# Tuning a helical minibinder against a ricin B lectin domain

A loop tryptophan, flanked by a glutamine and an aspartate, was the most distinctive residue of this site. The target was a ricin B lectin domain-containing protein from Streptomycetaceae, possibly one domain of the full protein. All structures and outcomes here were computed, and none was checked experimentally.

Target sequence: MLKLGKTKRTIAMAAATLSIAAGANIAGTGSAQADVTWPNGYYAEYWRPYEHYVINSQWDGNCLDDSLQYGLRMYPCNANSVAGGWQTWEVTQLDTNNDAQLKNVNTGRCLDWSPQYGLRPFTCYYSSYTGGWQSWKMARVATSYGATTQILQNQLPRYNECLDESQYGVRGYVCNKPSWSDGYQGWNFMDVS

Starting binder: MTYSERLLQDAREEFAEILRRGEPASSLRKAYMKFLAQARTLDDKLALARILNRAIQEHKRQQ

Co-folded model of the target and the binder:
């Protein structure tokens, strides 16, 4: 199998533009949460700009973690890694559809998915956010057992990939009701700002 | 006993009971969400997440 090179569009990109999505807010995406009674208050329904989130797996309790030494992985949630920024994700771009660019506070890399490279931590680019590779929707979905859960859906057009954790590690995988019903694609978003 | 110590102790006891009764992993996740909602501090939320992780690993071993 041939390697496709190190990154999509990295060499051709214009300088990373610090485009703060002015006017982007969660209110434009917020109506869905009003219709469901939640048994507790353990989750955020919406991204808030520039706030920090822990992204916690409902499947096994681990947290999304990025480090230069180990790369993107699922790792036990712990105070040191949260305080150190390895398990903390900043919303650096946000639109009215609840789609966020998520930058790791420690590494400065963004959560990125593409069919060519899969799920990876990659340089944050505004164009990768607007193009969908680095754009992630927090969405509420119905499960097979009559409740709802939250998924993290990549916004690359023509694909339907979710953040997914299983015995095979963290990856992008097709968004599907069995997987989010069984916890593989279920996430808690803990605002820790 | 502090609020946090009692919360975490109650969670460990409920997860242990779920495992002893042979209930499915979904029971562990449901209990986790219940306790997570009661946590008042980040440290307690992170501790609950680790407790769930241990319980899920034990559940897998019992399969």

The 63-residue binder used its second and third helices to cover the target's Trp59 loop, a patch around Cys77 and Val82, and a strand carrying Asn188 and Met190. Each round made one substitution in the template, meaning the best binder so far.

## 1. Methionine 33 to isoleucine

Isoleucine at position 33 was predicted to impair binding and was dropped. On helix 2, Met33 had touched the target's Gln58 and Asn188, whereas Ile33 reached only Gln58 and the binder shifted. The shorter, branched side chain probably could not span both.

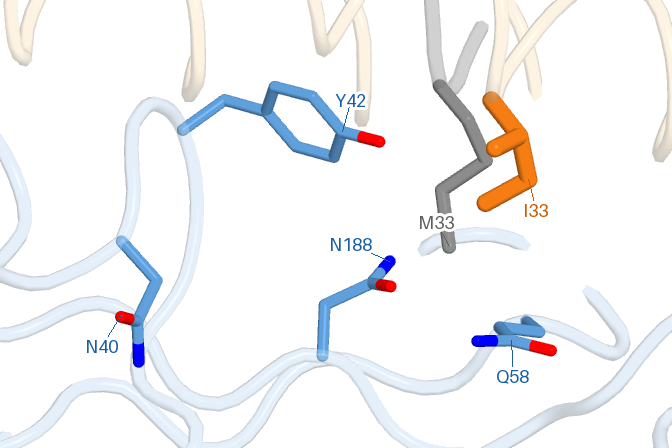
Methionine 33 (gray) to isoleucine (orange), with target residues including Gln58 and Asn188 in blue. The close-ups each come from a single predicted structure, whose polar contacts are dashed; the text follows the consensus of the predictions, so the two can differ.

## 2. Leucine 46 to tyrosine

Predicted affinity was much lower with tyrosine here. Leu46, on helix 3, had rested against the target's Cys77, Asn78, Ala79 and Val82. Tyr46 lost Cys77, the binder moved, and hydrogen bonds to the backbone of target Gln58 and Asp60 were lost. The bulky phenol may have fitted this patch poorly.

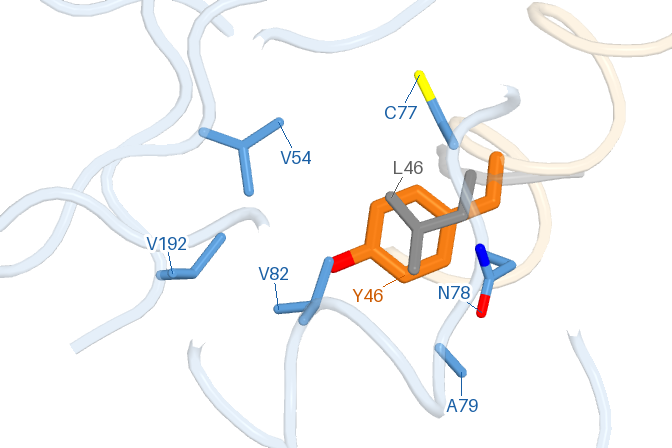
Leucine 46 to tyrosine, beside target Cys77, Asn78, Ala79 and Val82.

## 3. Arginine 29 to leucine

The Leu29 variant was predicted to bind far more weakly. From helix 2, Arg29 had lain against target Trp59 and hydrogen-bonded to the backbone of Gln58 and Trp59. With leucine, the binder could not be placed reliably, plausibly because that side chain cannot donate hydrogen bonds.

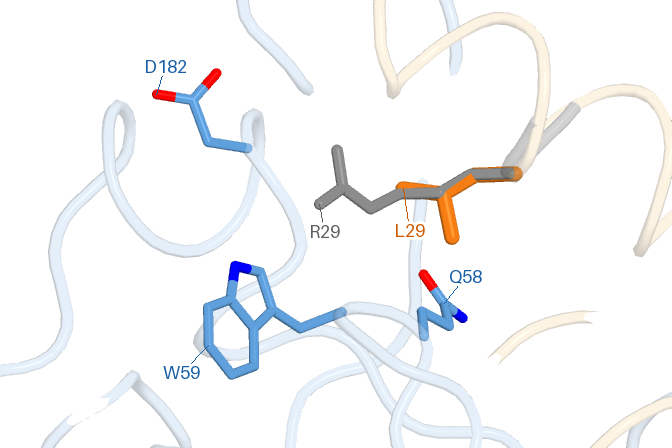
Arginine 29 to leucine, overlaid on the template's pose near target Gln58, Trp59 and Asp182.

## 4. Leucine 46 to threonine

Threonine at position 46 was expected to reduce affinity. The binder adopted a different pose, in which Thr46 met the target's Tyr42 and Met190 and hydrogen-bonded to the Tyr43 backbone. A small polar residue apparently could not hold leucine's place on target Ala79 and Val82.

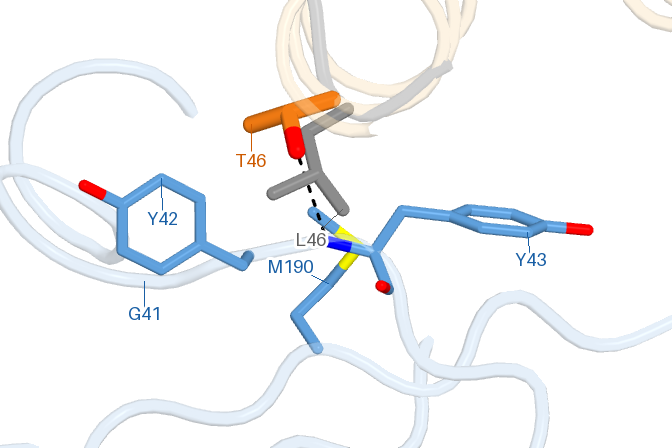
Leucine 46 to threonine, with the old binder overlaid on the new pose near target Tyr42, Tyr43 and Met190.

## 5. Isoleucine 56 to proline

Proline here was predicted to impair binding severely. Ile56 had leaned on target Asp60, but the variant had no dependable binding mode. Proline lacks the backbone amide hydrogen that a helix uses, so it may have distorted helix 3.

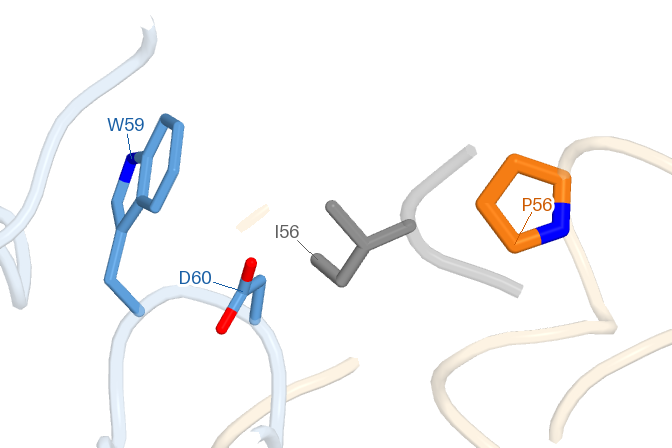
Isoleucine 56 to proline, overlaid on the template's pose beside target Trp59 and Asp60.

## 6. Tyrosine 32 to histidine

With histidine at position 32, predicted affinity was far lower, so the starting design remained the template. Tyr32, on helix 2, had hydrogen-bonded to target Asn56, and the variant's placement was uncertain. Histidine can also form hydrogen bonds, but perhaps lacked the reach of tyrosine's hydroxyl.

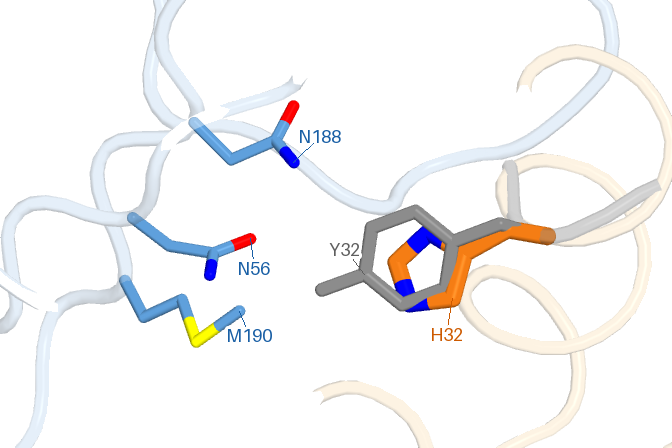
Tyrosine 32 to histidine, overlaid on the template's pose near target Asn56, Asn188 and Met190.

## 7. Lysine 60 to arginine

Arginine at position 60 was expected to enhance affinity, and it entered the template. Both side chains lay against target Trp59 from helix 3. Arginine's flat guanidinium group may suit an indole ring better, though the contacts alone did not explain the gain. Elsewhere, binder Leu46 left target Asn78, and binder Asn53 lost its backbone-to-backbone hydrogen bond with target Asp60.

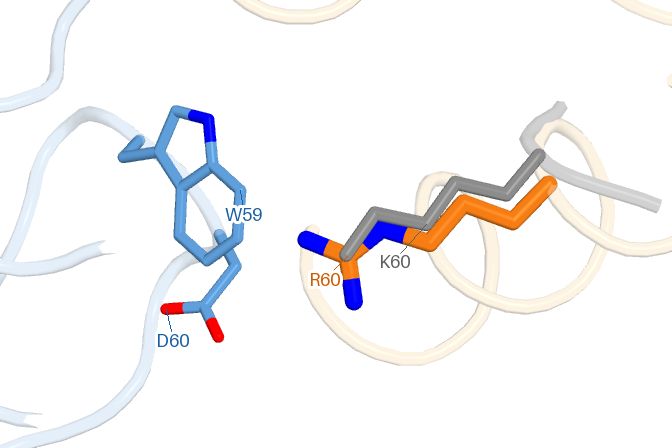
Lysine 60 to arginine, beside target Trp59 and Asp60.

## 8. Leucine 52 to phenylalanine

The Phe52 variant was predicted to bind more tightly and became the template, retaining Arg60. Leu52, on helix 3, had covered target Asp60 and Gly61. Phenylalanine kept both and added Trp59, suggesting that the broader ring fitted this loop more fully. Meanwhile, binder Arg29 left target Trp59 and settled against Gln58 and Asp182.

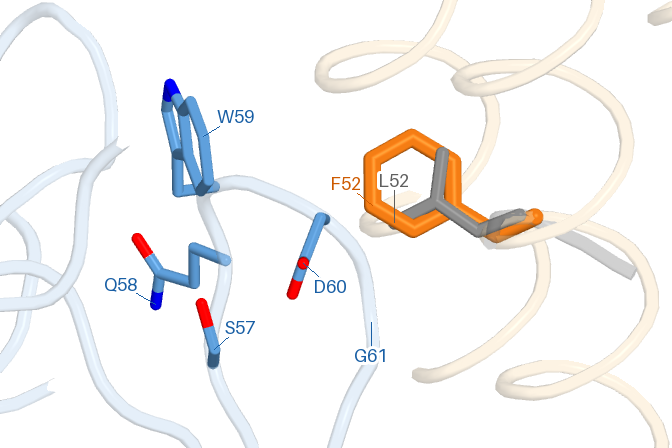
Leucine 52 to phenylalanine, with target residues Ser57 through Gly61.

## 9. Arginine 29 to tyrosine

Tyrosine at position 29 left predicted affinity about the same, and arginine stayed. Tyr29 preserved contacts with target Gln58, Asp182 and Gly183, including the hydrogen bond to the Asp182 backbone. It added a contact with target Tyr145 and a bond from its own backbone to Gln58. Losses elsewhere, including the bond from binder Asn53 to target Asn62, may have offset those gains.

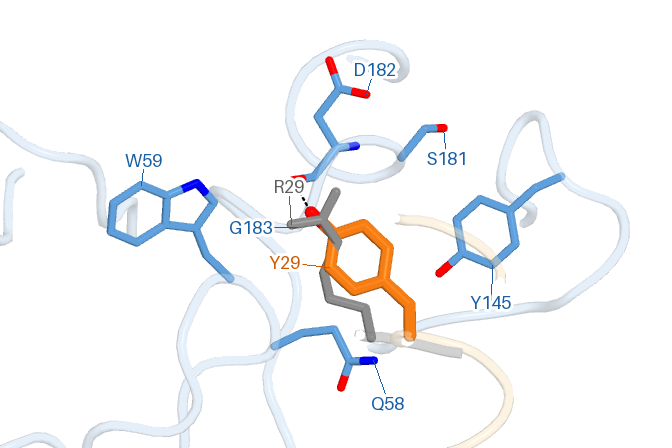
Arginine 29 to tyrosine, among target Gln58, Tyr145, Asp182 and Gly183.

## 10. Alanine 39 to asparagine

Asparagine here was expected to reduce affinity and was not kept. Position 39 sat in a binder loop, where neither residue touched the target consistently, so the contacts offered no explanation.

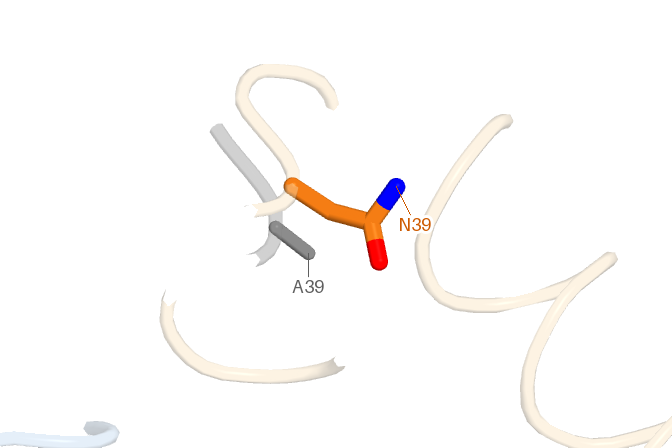
Alanine 39 to asparagine, with no target residue near enough to show.

## 11. Lysine 45 to glutamate

The binder was predicted to bind much more weakly with Glu45. This helix 3 position still touched target Met190, but the pose shifted, separating binder Met33 from target Asn188 and binder Leu42 from Met190. The charge reversal may have been unfavorable near target Asp191, although lysine had shown no salt bridge.

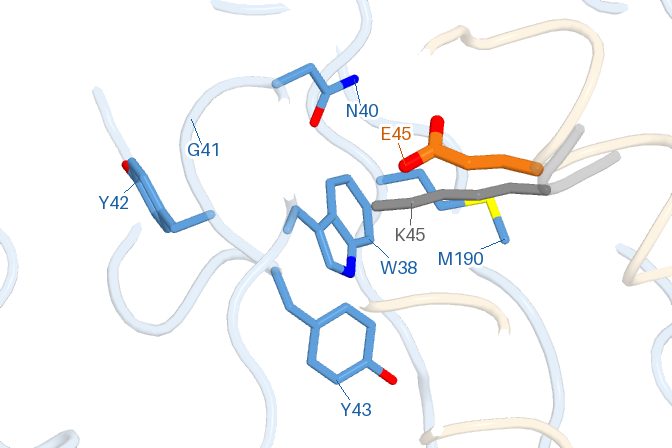
Lysine 45 to glutamate, near target Trp38, Tyr42 and Met190.

## 12. Methionine 33 to glutamine

Predicted affinity was essentially unchanged with glutamine, so the template kept Met33. Gln33 touched target Asn25 and Gln58 and hydrogen-bonded to Asn188, while binder Arg29 lost some packing. Together with the isoleucine result, this suggested that reach mattered more here than hydrophobicity.

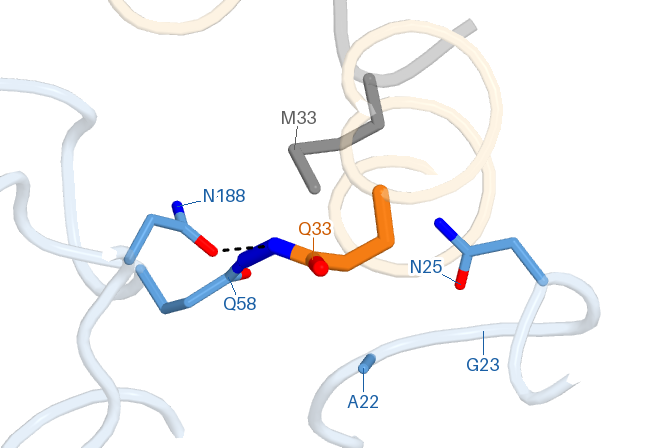
Methionine 33 to glutamine, near target Asn25, Gln58 and Asn188.

## 13. Leucine 46 to phenylalanine

Phenylalanine at position 46 was predicted to impair binding. Leu46 by now touched only target Ala79 and Val82, and the ring added Val54, Cys77 and Asn78. Despite further gains elsewhere, binder Leu42 and Arg50 lost their packing against target Met190 and Cys77, respectively. As with tyrosine, the extra bulk may have disturbed its neighbors.

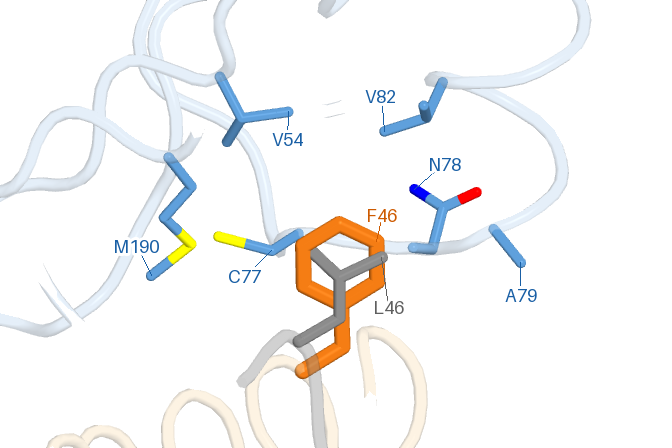
Leucine 46 to phenylalanine, among target Val54, Cys77, Asn78, Ala79 and Val82.

## 14. Arginine 21 to aspartate

Aspartate at position 21 was expected to leave affinity much as it was, and was not adopted. Neither residue engaged the target steadily from helix 1, which probably explained why this charge reversal was tolerated.

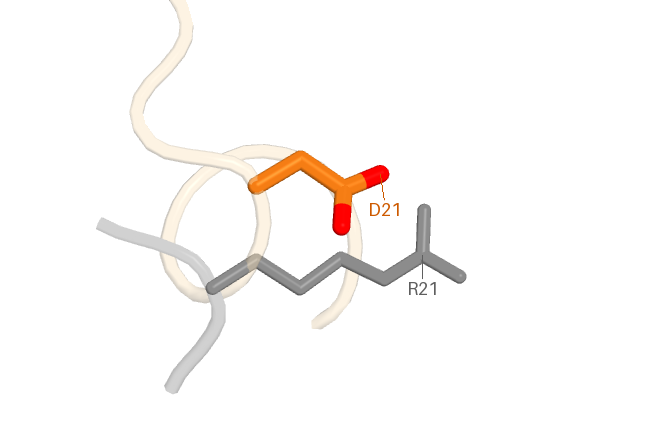
Arginine 21 to aspartate, with no target residue close enough to draw.

## 15. Alanine 37 to isoleucine

The Ile37 variant was predicted to bind about as tightly as the template, which stayed unchanged. On helix 2, Ala37 had touched target Asn40 and Tyr42 in the starting design but no longer had a consistent partner. Isoleucine found none either, although binder Phe52 picked up target Gln58.

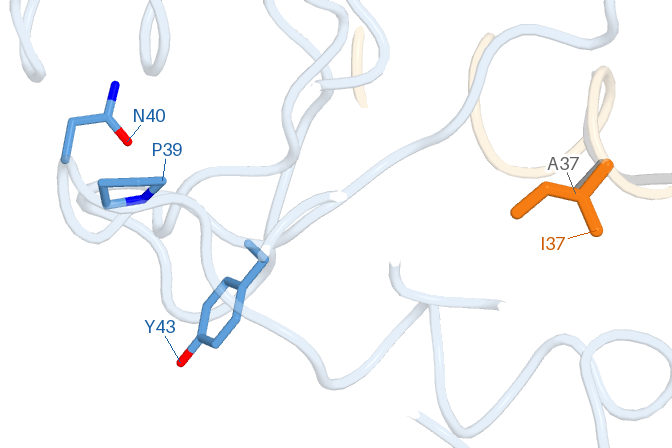
Alanine 37 to isoleucine, near target Pro39, Asn40 and Tyr43.

## 16. Alanine 37 to threonine

Threonine made no appreciable difference to predicted affinity, and alanine was retained. The added hydroxyl group found no lasting partner on the target.

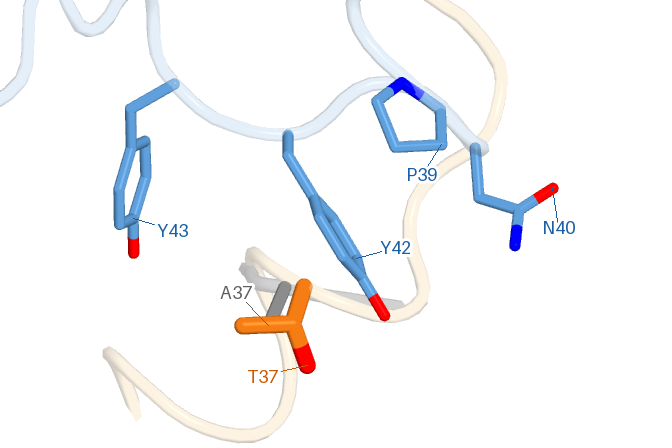
Alanine 37 to threonine, near target Pro39, Asn40, Tyr42 and Tyr43.

## 17. Alanine 37 to glycine

With glycine, predicted affinity again held level, and the template stood. Gly37 made no persistent target contact either. Since larger, polar and absent side chains all fared alike, this position seemed to contribute little.

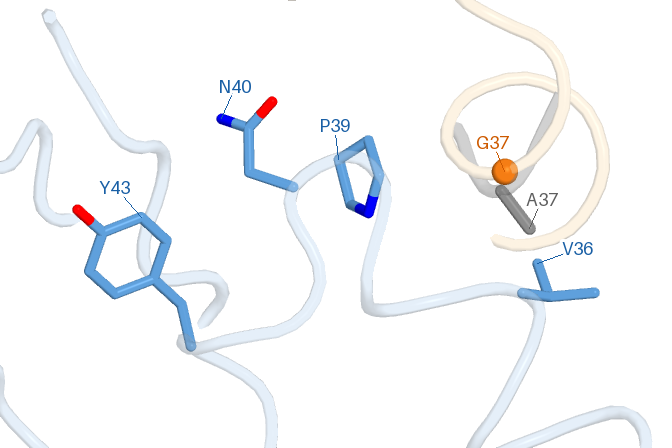
Alanine 37 to glycine, near target Val36, Pro39, Asn40 and Tyr43.

## The resulting design and the target's preferences

The best design came from round 8 and combined lysine 60 to arginine with leucine 52 to phenylalanine. It was predicted to bind much more tightly than the starting binder, with a confidently modelled interface.

Final binder: MTYSERLLQDAREEFAEILRRGEPASSLRKAYMKFLAQARTLDDKLALARIFNRAIQEHRRQQ

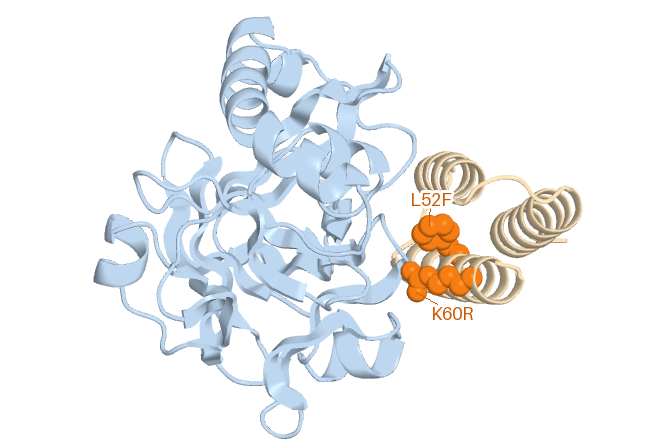
The final complex, with the target pale blue, the binder pale orange, and the substituted Phe52 and Arg60 side chains as orange spheres.

Around the target's Trp59 loop, the predictions favored broad, flat groups: phenylalanine at binder position 52 and arginine at 60. The binder's hydrogen bonds came from Tyr32 to target Asn56, Arg50 to target Cys77, Asn53 to target Asp60 and Asn62, and Arg29 to target Asp182, though positions 50 and 53 were never varied. Position 29 suited a large hydrogen-bonding residue, arginine or tyrosine, and 33 a long unbranched one, methionine or glutamine. Leucine was the best residue tried at 46, against target Ala79 and Val82, and lysine was preferred at 45, beside target Met190.

The predictions disfavored aromatic rings or threonine at binder position 46, leucine at 29, histidine at 32, isoleucine at 33, asparagine at 39, glutamate at 45 and proline at 56. Positions 21 and 37 tolerated every substitution tried, with no predicted gain.